# Mutating an antibody Fv against a Fido domain protein

The target is a Fido domain-containing protein from Rhizobiaceae, possibly one domain of a longer chain.

Target sequence: MSEPAWIALQDVIAINRRLLLDTAEQHFVRDRAALESALHRPRFQANYLQISAVSWLASCLIQAIGKAHAFEQGNKRTAWLAGRYFIATNGYRLTLTTEDQEMLKLLIEALIVTDADPSGLAGELDKRMTLA

Its site comprises a helical stretch from Q10 to L21, a loop from D22 to H27, and a second helical patch containing L81, R84, Y85 and A88.

Starting Fv: VH: EVQLVESGGGVVQPGRSLRLSCAASEFTFNTLAMHWVRQAPGKGLEWVALILWFDDSKYYADSVKGRFTISRDNSKNTLYLQMNSLRAEDTAVYYCARSLRGRRLFGYGMDVWGQGTTVTVSS VL: EIVMTQSPAFMSATPGDKVNISCKASQDVEDYLNWYQQKPGEAAIFIIQEATTLAPGISPRFSGSGYGTDFTLTINNIESEDAAYYFCLQSYRHPFTFGGGTKVEIK

The two are predicted to dock like this:
Amino acid sequence: MSEPAWIALQDVIAINRRLLLDTAEQHFVRDRAALESALHRPRFQANYLQISAVSWLASCLIQAIGKAHAFEQGNKRTAWLAGRYFIATNGYRLTLTTEDQEMLKLLIEALIVTDADPSGLAGELDKRMTLA
Amino acid sequence: EVQLVESGGGVVQPGRSLRLSCAASEFTFNTLAMHWVRQAPGKGLEWVALILWFDDSKYYADSVKGRFTISRDNSKNTLYLQMNSLRAEDTAVYYCARSLRGRRLFGYGMDVWGQGTTVTVSS
Amino acid sequence: EIVMTQSPAFMSATPGDKVNISCKASQDVEDYLNWYQQKPGEAAIFIIQEATTLAPGISPRFSGSGYGTDFTLTINNIESEDAAYYFCLQSYRHPFTFGGGTKVEIK
């Protein structure tokens, strides 16, 4: 299977900065090591479980970043945008309606606050992804 | 080679609207941020707008916010600038530009520019 | 918004000279500073990224320096084809802002 294009630590940090730039919220990396570990988890799962579906890996990435709580603020939003960035970097276009975005927000919240399996979010993402 | 070609400029009266287009070729359009930059006659450069590719983010200069809308159509490899409520001070050559990423995601180096399209707003 | 102040607004140089153009930011922009060259009637050409990195295909006679608020574009052994306007751009935070430009003439 071909190797996914993994996203860099500095890119995720840059996403948090951009999200908060015009807000009252603070851009600050509270735990860099936790963020590094979170970025490696989907890579581990790709190799160990022989899972290569971009939607599944993106869901794992979203879960890992969200649970790591490595930023002072904006952790859930950063996790989501990092997942979208990963999908785009791997050659897919994600097309979402307003209704899709509300539904995905709830799935992402559940994924981050519980040990829910990523397959639910992955399935919904896969339905809305096309090769770009 | 990477090319950007602007079109849609013209002469219009204040208060009217125009839509500019920027046709992109020879690169993966849907994976790069795109800008509009303008230059009034005899004046310097002014950044106008930015659109990202992986989410719905759009950013505008204060001078055009609320009047201009940047958009993209990835199926046509085309960037757009919808300009409403045009004013005399909007008179300029309008350039589209592609972002060079460099070593960071949001570096925004504008490495390829189009030749520009001229918008004149006069009564 | 971050104000970018370039100096001088105008300079005249002799071929072979070393020329320095200053760009000062009203706030810390780290190294989110780019330089562009524009000849009359043409689109700008990208010359320096991230304050110091020479763009591909640009003569090594150009170099950039600085960090934070004070930046310099240097042109060594200036040549007649270097006559142009030079602009800095900060891309640290929206809205992005250009300096006012420096016109360089060659005698």

Binder residues are marked VH or VL and numbered sequentially along each chain. All structures and outcomes here are computed, and none has been tested by experiment. Each mutant is built on, and compared with, the best design so far: the baseline.

## VH S57T, L105D and F106W

What happens when a CDR-H2 serine becomes threonine and CDR-H3 takes an aspartate and a larger ring?

Prediction: Affinity falls sharply, and no reliable pose emerges. In the baseline, VH S57 hydrogen-bonds to target R18, VH L105 rests against target D11, I15 and Y85, and VH F106 meets target A14, I15 and R18. Aspartate may be repelled by D11, though any of the mutations could contribute.

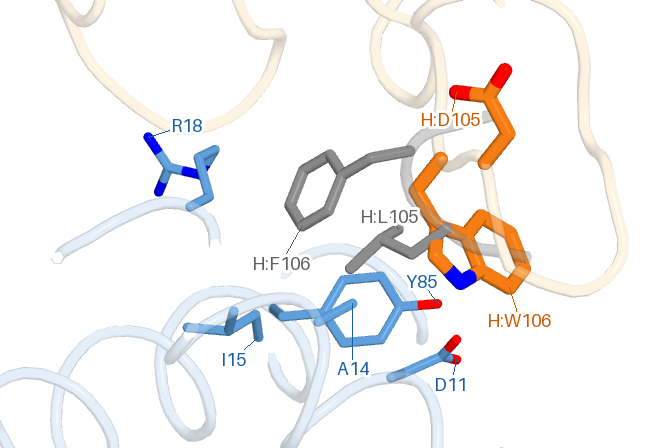
VH F106W and L105D, overlaid on the baseline pose, with old side chains gray, new ones orange, and target D11, A14, I15, R18 and Y85 blue. Throughout, dashed lines are the polar contacts of just the one model drawn; some don't hold up in repeat predictions, and the text doesn't count them.

## VH D55N and VL Y92F

How does removing a charge from CDR-H2 and a hydroxyl from CDR-L3 affect the design?

Prediction: This is a much poorer predicted binder, with no dependable pose. VH D55 originally touches target L81 and forms a salt bridge with target R18, which neutral asparagine cannot make. VL Y92 hydrogen-bonds to target R17 through its backbone, which phenylalanine retains, so the lost charge is the likelier cause.

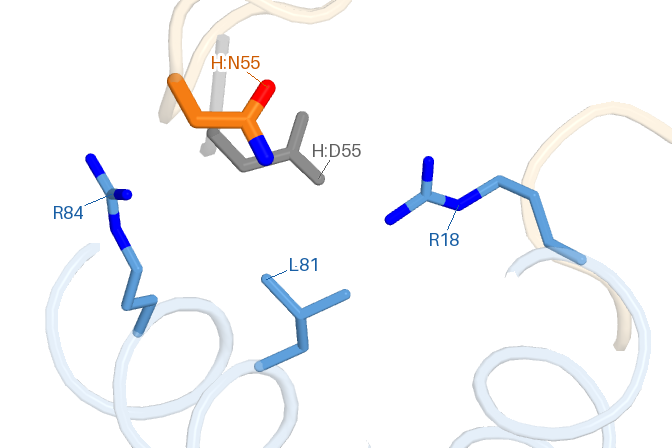
VH D55N overlaid on the baseline pose, near target R18, L81 and R84.

## VH N30D, S57D and L105R

What follows from adding a charge to each VH CDR?

Prediction: The predicted effect is strongly negative, and the pose is uncertain. VH N30 only grazes target A132 in the baseline. The other mutations replace a hydrogen-bond partner of target R18 and put a charge against target I15 and Y85, a plausibly costly setting for it.

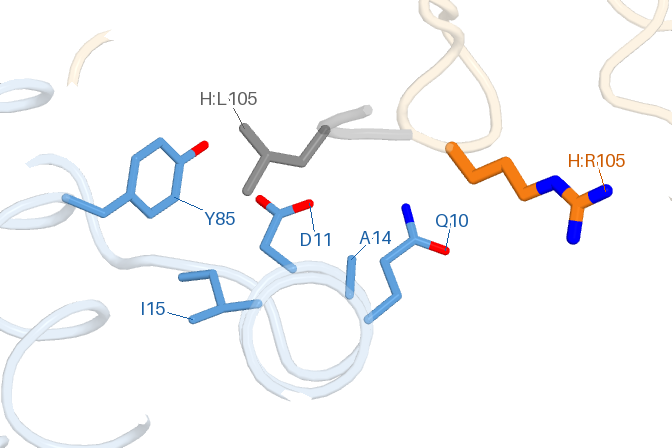
VH L105R overlaid on the baseline pose, near target D11, I15 and Y85.

## VH N30S, L52D and L105I

What do a smaller CDR-H1 residue, an added CDR-H2 acid and a leucine isomer in CDR-H3 do?

Prediction: Predicted affinity rises, and all three mutations enter the baseline. VH L52 merely brushes target R18, whereas aspartate forms a salt bridge with it, probably the main gain. VH I105 keeps leucine's contacts, and VH S30 has no lasting partner. VH W53 gains packing against target A88 and T89, while VH F54 loses its backbone hydrogen bond to target R84.

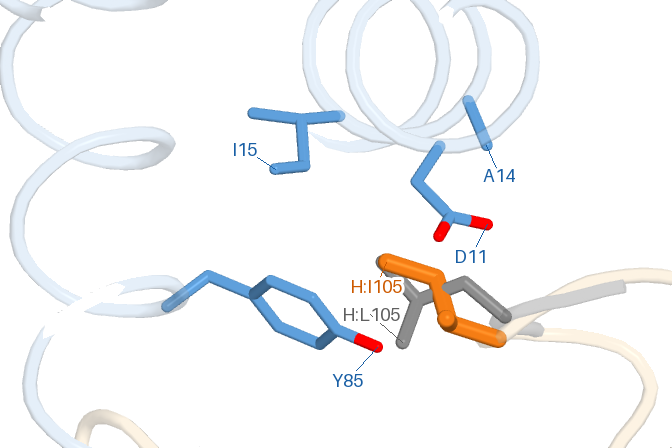
VH L105I beside target D11, A14, I15 and Y85.

## VH Y59F and R101S, VL Y92L

How does the Fv respond to replacing two tyrosines and an arginine?

Prediction: Predicted affinity decreases. VH S101 loses arginine's salt bridge to target D11. VL L92 gives up the packing and backbone hydrogen bond at target R17 and only skims target L21, suggesting that a flat ring suits R17 better. VH 59 stays in marginal contact with target R18.

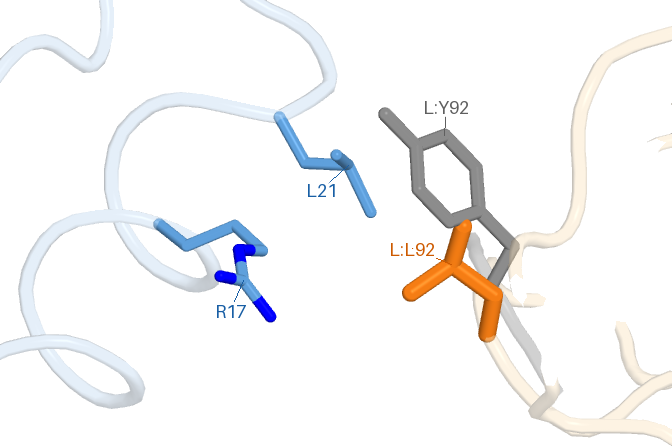
VL Y92L beside target R17 and L21.

## VH S57R and I105A, VL Y32R

What is the effect of two new arginines and a shorter CDR-H3 side chain?

Prediction: The combination is expected to hurt badly, probably through repulsion. VH R57 sits close to target R18, and VL R32 confronts target R17, previously tyrosine's hydrogen-bonding and packing partner. VH A105 gains a backbone hydrogen bond to target D11 but loses target I15.

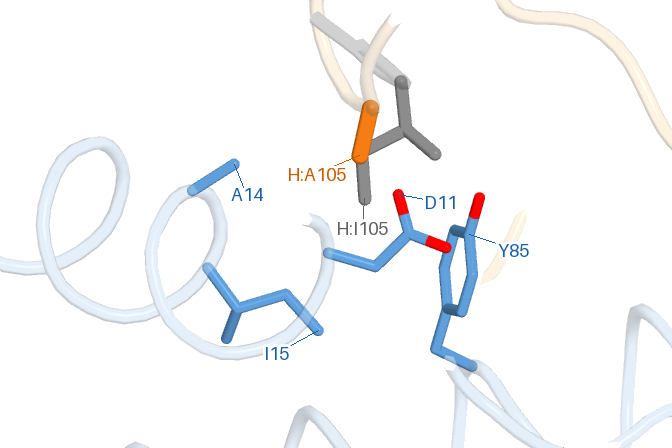
VH I105A beside target D11, A14, I15 and Y85.

## VH D56N and Y59I

What if CDR-H2 trades an acid for an amide and a ring for a branched chain?

Prediction: The predicted effect is negative. VH 56 has no stable target contact before or after. VH I59 loses tyrosine's faint contact with target R18, and VH F54 stops packing against R18 too. These small changes do not clearly explain the result.

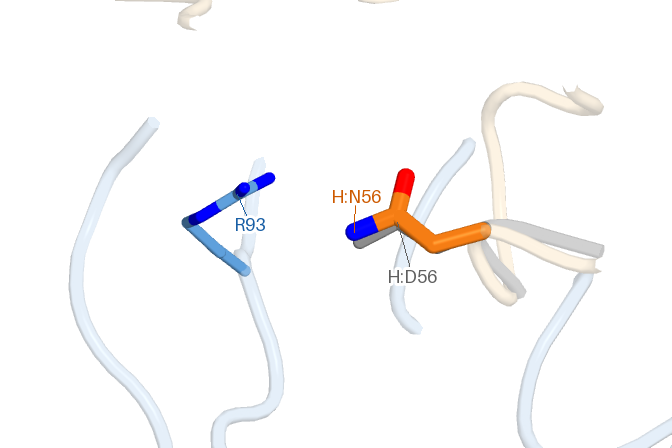
VH D56N with target R93.

## VH D56N and S57R

How does a more positive CDR-H2 fare?

Prediction: This mutant is a poorer predicted binder. VH N56 remains without a partner, while VH R57 packs against target R18, which serine only grazes, probably at an electrostatic cost. VH F54 loses target R18 and R84, and the salt bridge from VH R101 to target D11 disappears.

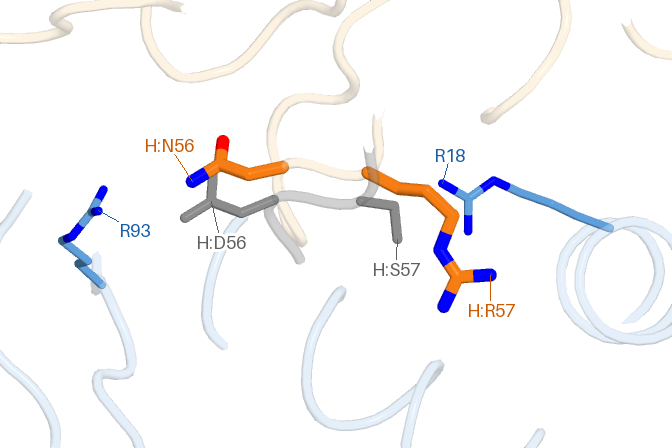
VH S57R and D56N with target R18 and R93.

## VH F54Y, D56G and S57A

What comes of adding a hydroxyl and trimming two nearby side chains?

Prediction: Predicted affinity falls steeply, with no trustworthy pose. VH F54 lies against target R18, R84 and Y85 in the baseline, where a hydroxyl may not fit. VH D56 and S57 make little contact, but glycine could loosen the loop.

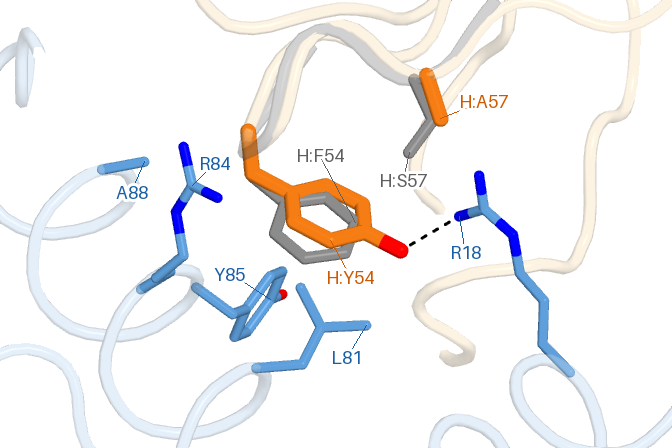
VH F54Y and S57A overlaid on the baseline pose, near target R18, R84 and Y85.

## VH F54L and VL Y92F

What happens when a CDR-H2 ring becomes leucine and a CDR-L3 ring loses its hydroxyl?

Prediction: The pair is expected to help and joins the baseline. VH L54 exchanges contact with target R18 for L81, keeps R84 and Y85, and regains the backbone hydrogen bond to R84, suggesting a better fit. VL F92 preserves tyrosine's contacts with target R17. The gain comes despite lost salt bridges from VH R101 to target D11 and VL R93 to target D22.

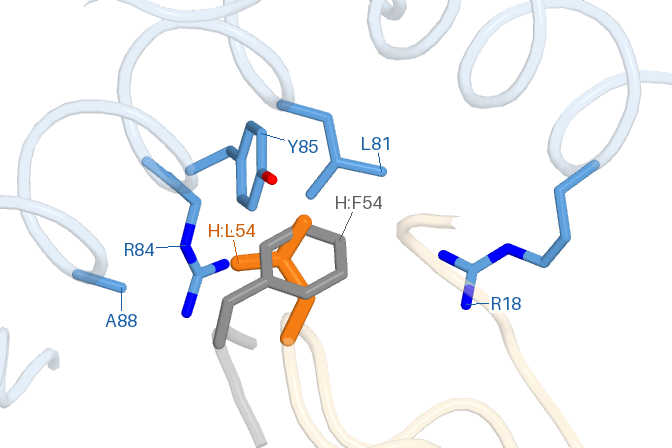
VH F54L beside target R18, L81, R84 and Y85.

## VH L54F and I105R, VL H94N

How does restoring phenylalanine combine with a CDR-H3 arginine and a CDR-L3 asparagine?

Prediction: Predicted affinity decreases. VH F54 loses the backbone hydrogen bond to target R84, and VH R105 hydrogen-bonds to target Y85 but leaves I15. These losses seem to outweigh new hydrogen bonds from VL N94 to target D22 and the L21 backbone, residues that histidine hardly reaches.

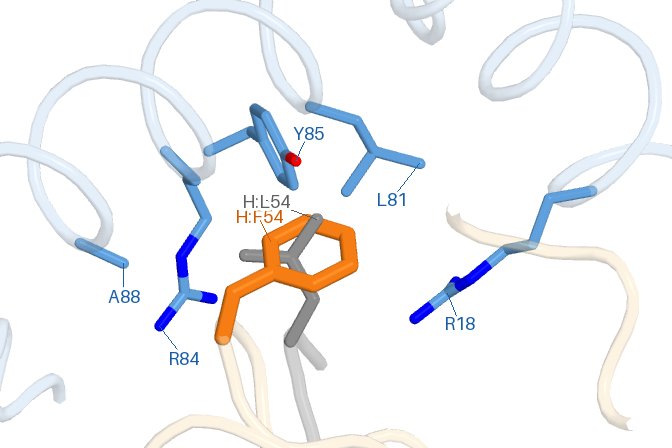
VH L54F beside target R18, L81, R84 and Y85.

## VH W53L and I105R, VL F92S

What results from replacing two aromatic residues and making CDR-H3 more basic?

Prediction: The mutant is a far poorer predicted binder, and its pose shifts. VH 53 loses target Y85 and A88, and VH 105 loses target D11, I15 and Y85. VL S92 hydrogen-bonds to target R17 without packing against it. Together, these side chains probably anchor the baseline pose.

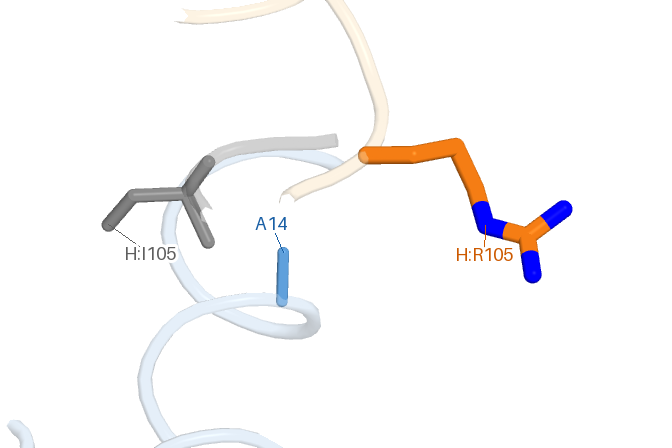
VH I105R near target A14, with the old binder overlaid on the new pose.

## VH R101K and F106Y

What do two conservative CDR-H3 mutations change?

Prediction: Predicted affinity holds roughly steady, and the baseline stays. VH K101 forms a salt bridge with target D11, where arginine only brushes target Y85. VH Y106 keeps target I15 and R18 but loses A14. The changes may offset each other, or simply matter little.

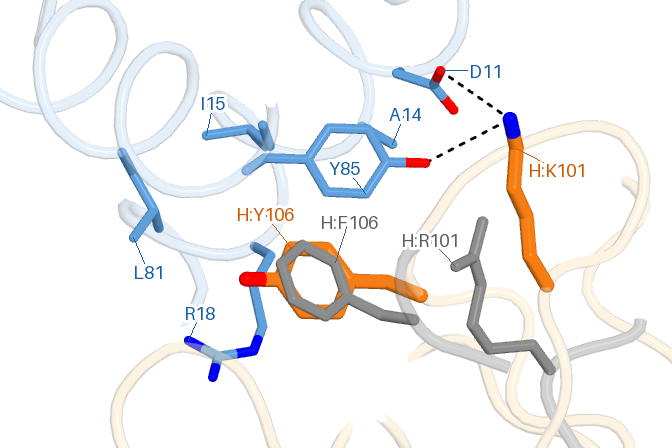
VH F106Y and R101K beside target D11, A14, I15, R18 and Y85.

## VH I105P and G107S, VL H94N

How does a stiffer CDR-H3 combine with asparagine in CDR-L3?

Prediction: Predicted affinity increases, and all three mutations are kept. VH P105 retains target D11 and Y85 while exchanging I15 for A14. VH S107 lightly touches target R17, where glycine has no steady contact. VL N94 again hydrogen-bonds to target L21 and D22, and VH S57 and Y59 gain hydrogen bonds to target R18. Both these bonds and a more rigid loop may contribute.

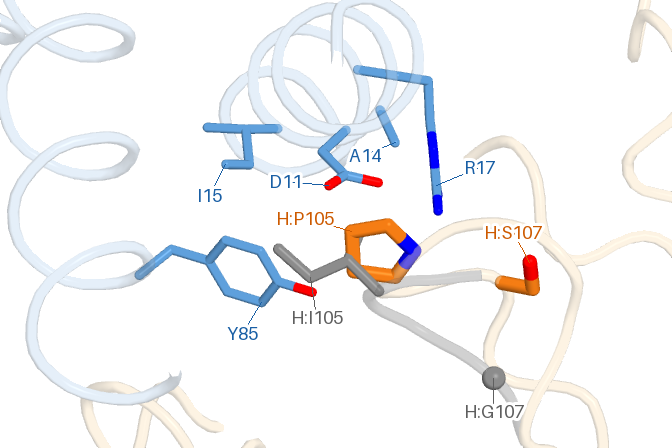
VH I105P and G107S beside target D11, A14, I15, R17 and Y85.

## The resulting design

The best design carries VH N30S, L52D, F54L, L105P and G107S with VL Y92F and H94N. It is a far better predicted binder than the start, with a confidently modelled interface.

Final Fv: VH: EVQLVESGGGVVQPGRSLRLSCAASEFTFSTLAMHWVRQAPGKGLEWVALIDWLDDSKYYADSVKGRFTISRDNSKNTLYLQMNSLRAEDTAVYYCARSLRGRRPFSYGMDVWGQGTTVTVSS VL: EIVMTQSPAFMSATPGDKVNISCKASQDVEDYLNWYQQKPGEAAIFIIQEATTLAPGISPRFSGSGYGTDFTLTINNIESEDAAYYFCLQSFRNPFTFGGGTKVEIK

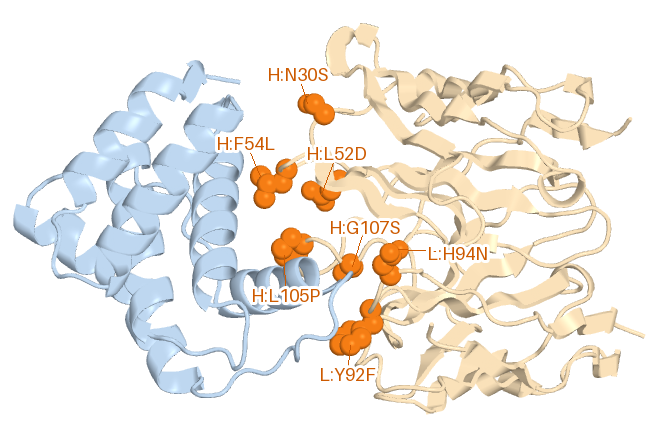
The final complex, with the target pale blue, the binder pale orange and mutated side chains as orange spheres.

## What this target wants

Because mutations come in groups, individual preferences are inferences. The predictions favor surrounding target R18 with acids at VH 52 and 55 and hydroxyls at VH 57, 59 and 108. Near target R17 they favor aromatic rings at VL 32 and 92.

For packing, they favor VH W53 against target Y85 and A88, VH L54 against target L81, R84 and Y85, a nonpolar residue such as proline or isoleucine at VH 105, and a ring at VH 106 over target I15. The target's L20–E25 segment suits hydrogen bonds from VL R93 and N94, while a salt bridge to target D11 appears dispensable.

The predictions argue against positive charges facing target R17 or R18, either charge at VH 105, neutralizing VH D55 or D56, and removing the rings at VH 53 or VL 92.